Designing a minibinder for an MD-2-related protein from Flustrina

The starting design is a helical minibinder of 63 residues, set against an MD-2-related lipid-recognition domain-containing protein from Flustrina. Every structure and effect described here is computed, and nothing rests on a binding measurement.

Target sequence: MPTTSLSLAPSSYSIKTQDEDQDSLPMKDCGSVGGKVTSITLDPPPKGACTFPKGTNVTAIVDLVTNEVANQMNVVCKGQVVVWVPFKLPDPNACDQGVTCPTAVGKEYTFKTVIPILKEYPSLRLVVQLEFQDEKGADVICVQFPGEIC

Starting binder sequence: SKKEMKESLKEFKKFNKEHPSKEIEKEIKKFEKKFEEGGDDDDLYILLLKIAYLAYLQKLKNQ

The predicted pose of the binder on its target:
């Protein structure tokens, strides 16, 4: 049996080059209308497949580029199992978390958020979706990456 | 947010109509009661994710 590649669905997820981020997660655009994510890393970094250890706080560190002016930027975190389920963010206002609002065309920002992984959560695999929405509710940036609560 | 919780619950109700389960129905009713009572946000997030887990198990049984 050939060695399995970690980029299991390369047409489904963007593969980040090593030159821009050393431990970036695979990620997929989900309908960004005014920007893009260039890297996503987790702190602490995943140990094997386990991205979200129960009873811990995991910090998601997201490098992004905006290509429009957004006066507000609110973040919605969801996980897809069978259907989408929301996850709690302590402060969903990206303007408080590393994005300067109003955003500028072609400007780079580093957004950081804690994702609390409650000990009562069940163990399961999911697709994490982060939406960065402007004041009109438009998905300036929409990104997905695989995760596992463990 | 409470908006996303309501949207998620609507999808779970749709799933339960298509794949009936008394266990999932019971957990949906528990969520609705706690949501109406202004229950703790952590408990609400935990309940939705538990419903998702049950729905996943139900989907596996139907394969």
């Amino acid at each position: 049996m050939p060695t399995t590649s970690l980029s299991l669905a390369p047409s489904s997820y963007s593969i980040k080059t090593q030159d821009e981020d050393q431990d970036s997660l695979p990620m997929k655009d989900c309908g960004s209308v005014g920007g893009k994510v260039t890297s996503i890393t987790l702190d602490p970094p995943p140990k094997g497949a386990c991205t979200f250890p129960k009873g811990t706080n995991v910090t998601a560190i997201v490098d992004l580029v905006t290509n429009e002016v957004a006066n507000q930027m609110n973040v919605v975190c969801k996980g897809q199992v069978v259907v989408w389920v929301p996850f709690k963010l302590p402060d969903p206002n990206a303007c408080d978390q590393g994005v300067t609002c109003p955003t500028a065309v072609g400007k780079e920002y580093t957004f950081k958020t804690v994702i609390p992984i409650l000990k009562e959560y069940p163990s399961l695999r999911l697709v994490v979706q982060l939406e960065f929405q402007d004041e009109k509710g438009a998905d300036v940036i929409c990104v997905q990456f695989p995760g596992e609560i463990c | 947010s409470k908006k996303e919780m309501k949207e998620s619950l609507k999808e779970f109700k749709k799933f339960n109509k298509e794949h009936p389960s008394k266990e999932i129905e019971k957990e949906i009713k528990k969520f609705e009661k706690k949501f109406e009572e202004g229950g703790d946000d952590d408990d609400l997030y935990i309940l939705l994710l538990k419903i998702a887990y049950l729905a996943y198990l139900q989907k596996l049984k139907n394969q």

The binder's first helix lies along a largely nonpolar stretch of the target, from V82 to P86, where binder S8 makes a hydrogen bond to the backbone of target W84. Its third helix covers much of the same stretch and reaches the target loop containing L118, Y121 and P122, while binder D42 forms a salt bridge with target K88. Each round makes one substitution in the parent, the best design so far, and is judged against it.

Does L48F weaken or strengthen the binder's grip on the target? It weakens it, according to the prediction. Binder L48, in the third helix, rests on target P86, and phenylalanine keeps that contact while adding V85. The contacts alone do not explain the loss, though a rigid ring may fit less comfortably than leucine. The parent keeps L48.

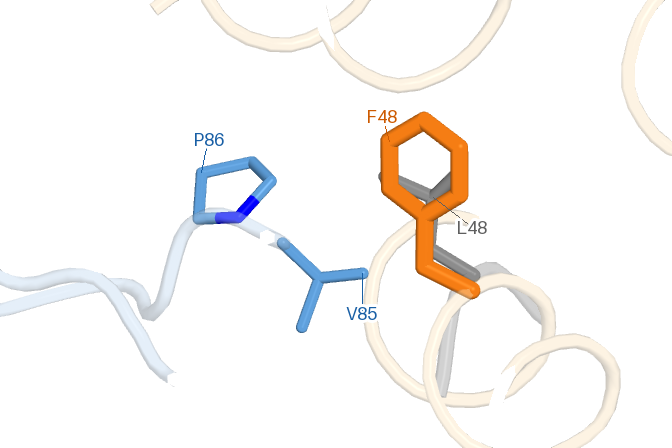
L48F beside target V85 and P86, with the old side chain in gray, the new one in orange and the target's residues in blue. Each close-up shows one of several predicted models, with close polar atoms joined by dashes; the text counts only contacts that most of the models share.

If only variants that improve binding are worth keeping, does Y53V qualify? It doesn't; predicted binding is flat. In the third helix, valine touches target P122 and L124 just as tyrosine does, and binder K50 picks up a contact with P122. A small nonpolar group seems enough for this patch. Y53 stays.

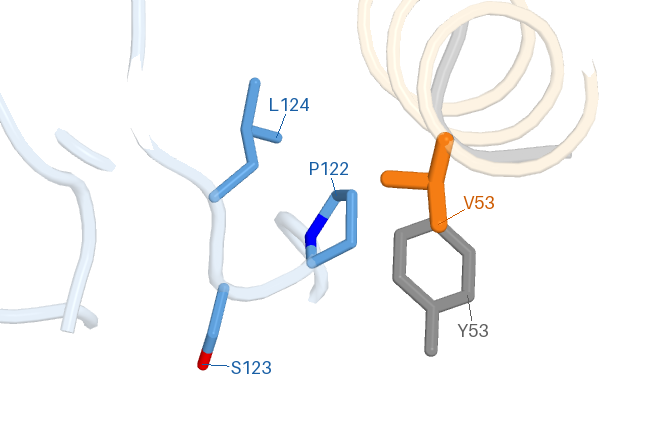
Y53V with target P122, S123 and L124.

Does E11F impair binding? Yes, predicted binding is severely impaired. Binder E11, in the first helix, lies against target V83, but with phenylalanine there is no reliable bound arrangement to inspect. A ring might seem a natural partner for valine, so its bulk or the loss of glutamate's charge may be the trouble. The substitution is dropped.

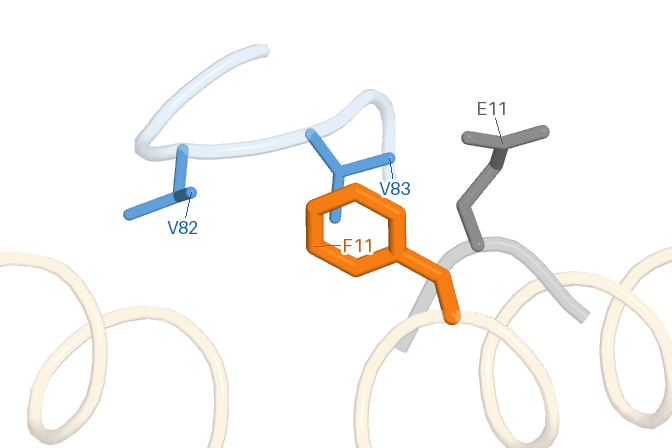
E11F near target V82 and V83.

What does F15V do to the grip? It leaves the modelled grip essentially unchanged. Both side chains reach from the first helix to target V82, although binder E4 loses touch with target V76 in the variant. The nonpolar contact with V82 apparently does not require an aromatic ring. The parent retains F15.

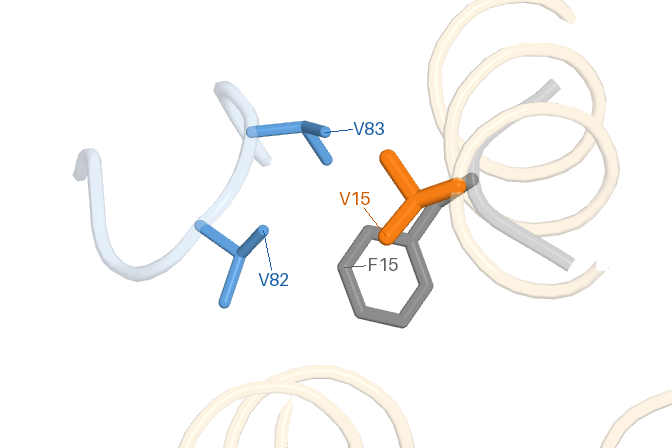
F15V with target V82 and V83.

Does S8N qualify as an improvement? It doesn't; predicted binding falls sharply. Serine in the first helix makes a hydrogen bond to the backbone of target W84, whereas the asparagine variant cannot be placed on the target with confidence. Asparagine can also form hydrogen bonds, but it is larger and may not fit so close to the target strand. S8 remains.

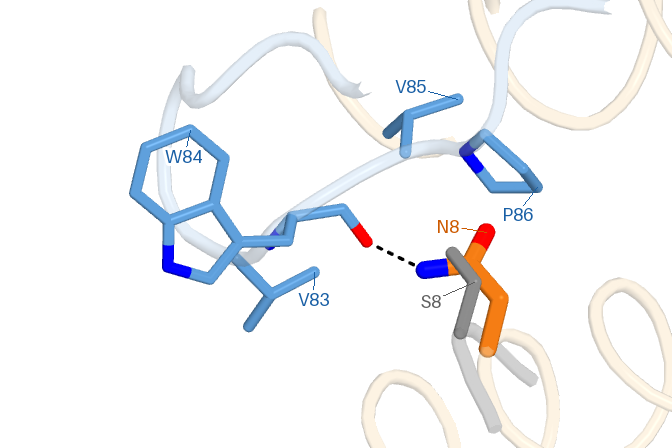
S8N alongside target V83, W84, V85 and P86.

Is binding impaired by L49A? No; computed binding is left about intact. Binder L49, in the third helix, nestles among target V85, F87, Y121 and P122, and alanine keeps only Y121 and P122. That so much nonpolar contact can go at little cost suggests that leucine gains little from these surroundings. The parent is unchanged.

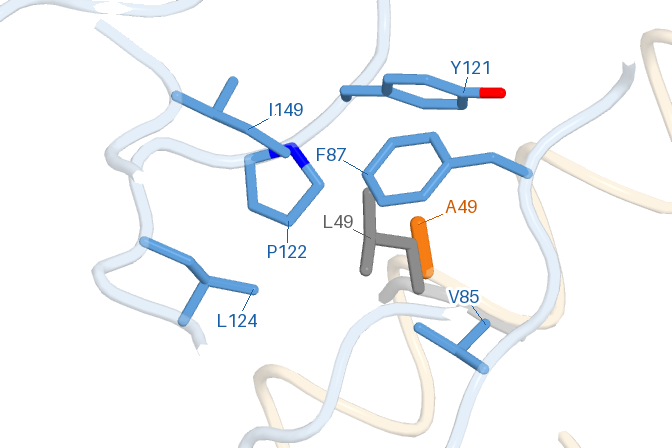
L49A amid target V85, F87, Y121, P122, L124 and I149.

Does Y56K loosen or tighten the grip? It tightens it, in the prediction. Tyrosine at this third-helix position only grazes target V81 and V82, while lysine settles against V81. Its flexible carbon chain may suit the valine better while leaving the charged tip in water, and no salt bridge appears. The Y56K variant becomes the parent.

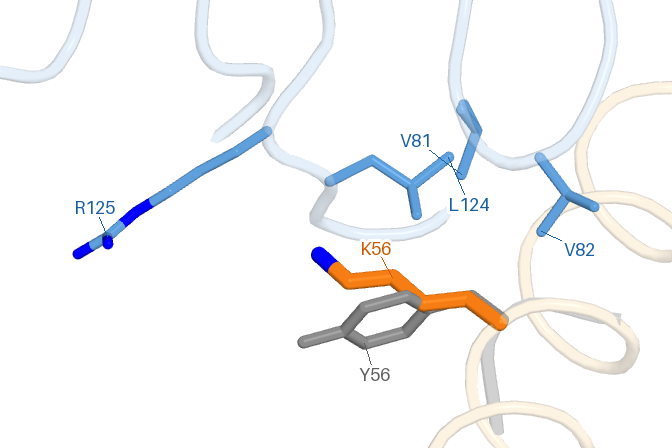
Y56K with target V81, V82, L124 and R125.

Does S8A earn a place by improving binding? It doesn't; expected binding stays level. Alanine gives up serine's hydrogen bond to the backbone of target W84 and touches V85 instead. Taken with S8N, this suggests that small size matters more at this first-helix position than the hydrogen bond does. The parent keeps serine.

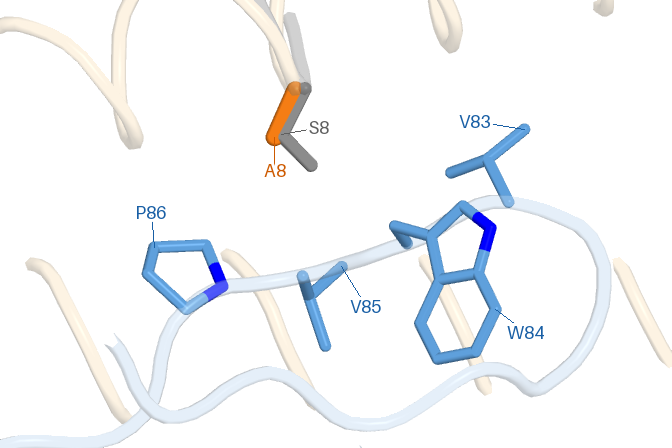
S8A alongside target V83, W84, V85 and P86.

Does A52F harm binding? Yes, the predicted harm is large. Binder A52, in the third helix, sits against target V81, and the phenylalanine variant yields no trustworthy complex. The likely reason is that the helix passes close to the target here, leaving room for a methyl group but not for a ring. A52 is retained.

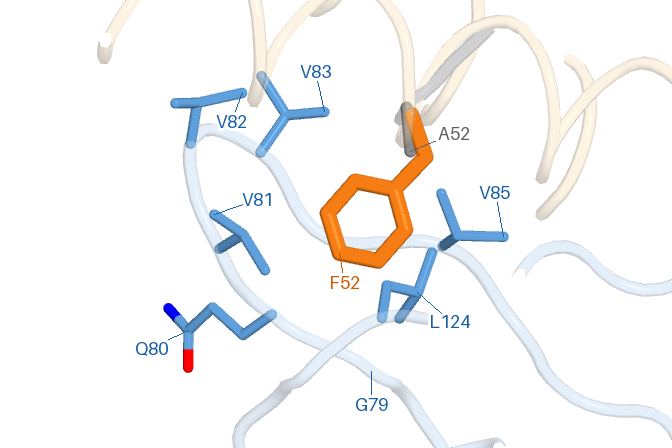
A52F near target G79, Q80, V81, V82, V83, V85 and L124.

Is the grip weaker or stronger with E4V? Neither; the computed grip is much the same. Glutamate near the start of the first helix touches target V76 and P86, while valine touches K78 and P86. Elsewhere, binder M5 gains contact with P86, and binder S8 and L48 with V85. These additions appear to be minor adjustments, and E4 stays.

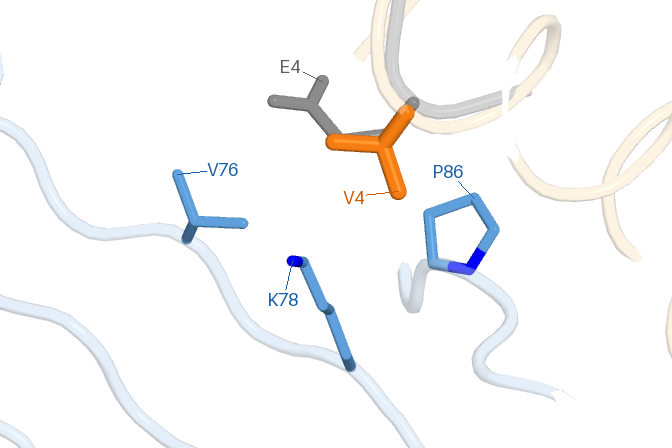
E4V with target V76, K78 and P86.

Does M5F make the cut as a better binder? It doesn't; modelled binding is flat. Methionine in the first helix only brushes target P86, whereas phenylalanine rests against it, and binder L48 also gains contact with V85. Aromatic rings often pair well with proline, but this pairing seems to add little. M5 remains in the parent.

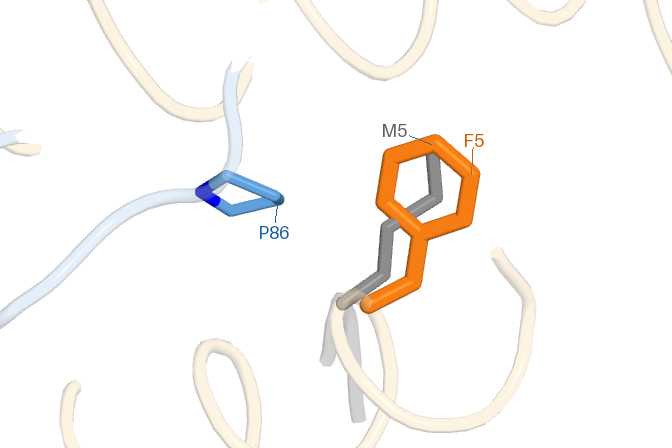
M5F beside target P86.

Does L48V impair binding? No; predicted binding holds about steady. Valine in the third helix trades leucine's contact with target P86 for one with V85. Binder M5 now touches P86, binder E7 forms a salt bridge with target K78, and binder E11 makes a hydrogen bond to the W84 backbone, while binder A55 loses target V82. Alongside L48F, this suggests that the position accepts a smaller side chain more readily than a larger one. L48 stays.

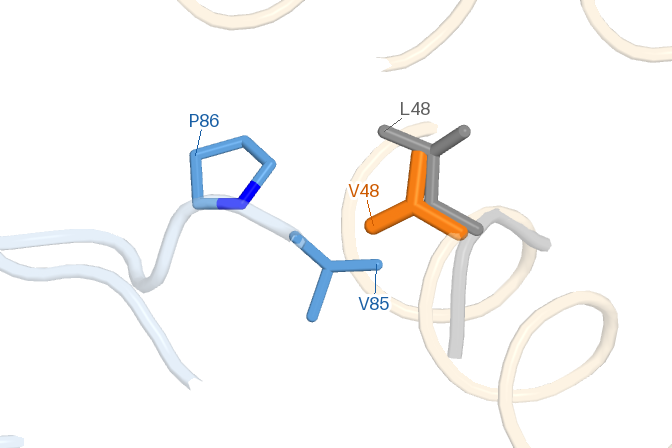
L48V beside target V85 and P86.

Does Y45L weaken or strengthen the grip? Neither, as far as the prediction shows. Tyrosine in the third helix spans target P86, F87 and K88, while leucine touches F87 and Y121. Binder L48 gains target V85 and binder L49 gains L124, but the salt bridge from binder D42 to K88 disappears, as do the contacts of binder E4 with V76 and binder I46 with L118. The gains may offset the losses, and the salt bridge seems dispensable in this setting. The parent keeps Y45.

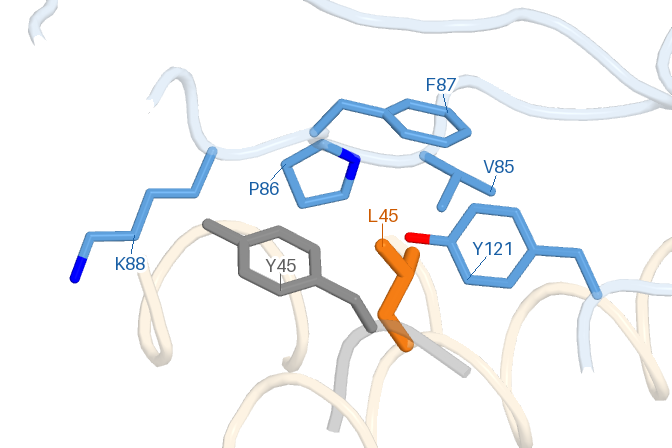
Y45L among target V85, P86, F87, K88 and Y121.

Would E4F qualify on the strength of better binding? It wouldn't; predicted binding hardly moves. Phenylalanine keeps glutamate's contact with target P86 but not with V76, while binder S8 gains target V85 and binder L49 loses it. With glutamate, valine and phenylalanine all faring alike, this end of the first helix appears undemanding. E4 is kept.

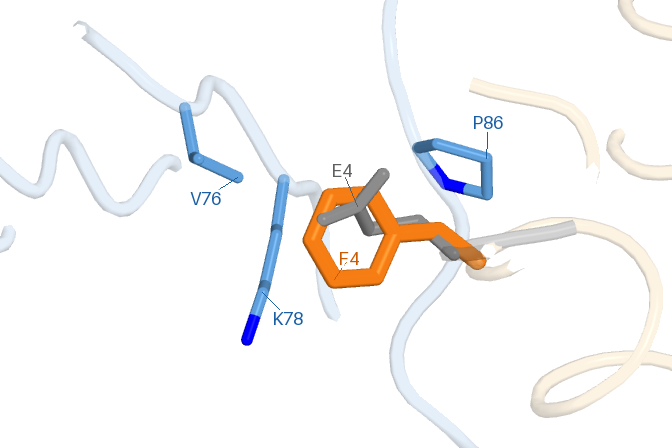
E4F with target V76, K78 and P86.

Does K56R compromise binding? No; modelled binding is essentially preserved. Arginine lies against target V81 as lysine does and adds a hydrogen bond to the backbone of target R125. The new bond may only repay the cost of shedding water and fixing a flexible side chain in place. Either long, basic residue seems to suit this third-helix position, and K56 stays.

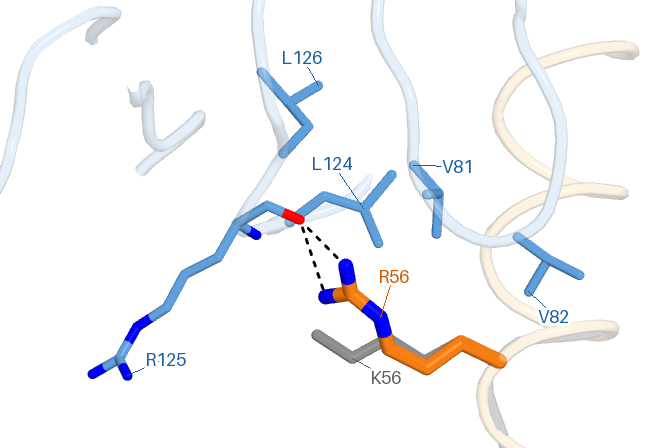
K56R with target V81, V82, L124, R125 and L126.

Does L49W weaken or strengthen the grip? It strengthens the predicted grip. Tryptophan keeps leucine's contacts with target V85, F87, Y121 and P122, extends to L124, L126 and I149, and makes a hydrogen bond to the backbone of P86. Binder Y45 also gains target Y121, while binder A52 loses V81 and binder Y53 loses L124. The large ring appears to fill a nonpolar pocket that leucine and alanine both leave partly empty, which would explain why those two fare alike. This variant becomes the parent.

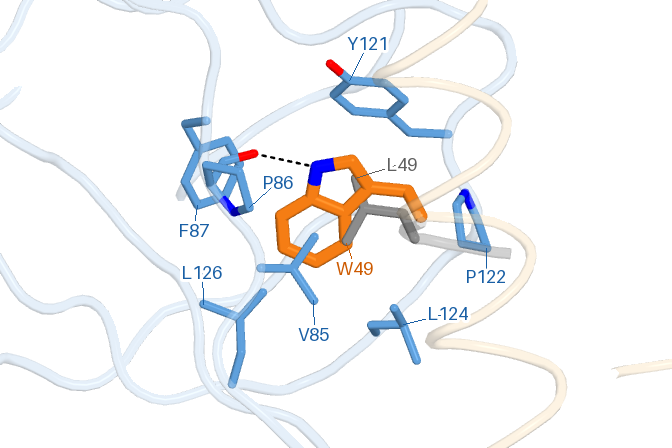
L49W amid target V85, P86, F87, Y121, P122, L124 and L126.

The best design overall carries Y56K and L49W. It is predicted to bind better than the starting design, and its interface is modelled with confidence.

Final binder sequence: SKKEMKESLKEFKKFNKEHPSKEIEKEIKKFEKKFEEGGDDDDLYILLWKIAYLAKLQKLKNQ

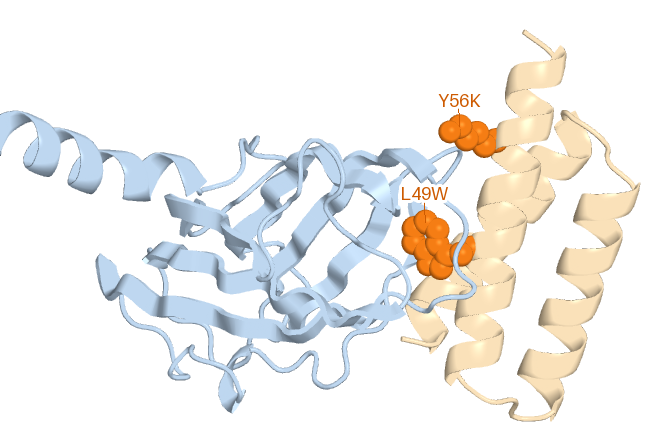
The whole final complex, with the target in pale blue, the binder in pale orange and the side chains changed by Y56K and L49W as orange spheres.

What does this target want from a binder? The predictions favor tryptophan at binder position 49, where it can reach the nonpolar pocket lined by target V85, F87, Y121, P122, L124, L126 and I149 and bond to the P86 backbone. At binder position 56 they favor lysine or arginine, lying along target V81. Binder F12, D42, I46 and A55 also contribute contacts, but none is substituted, so their preferences are unknown.

The predictions also favor modest side chains where space seems tight: serine or alanine at binder position 8, alanine at 52, and leucine or valine at 48, with glutamate retained at 11. They argue strongly against asparagine at 8 and phenylalanine at 11 or 52, and plainly against phenylalanine at 48. Binder positions 4, 5, 15, 45 and 53 tolerate the substitutions tried without gaining from them. Across this largely nonpolar site, the predictions favor added bulk only where a pocket can receive it.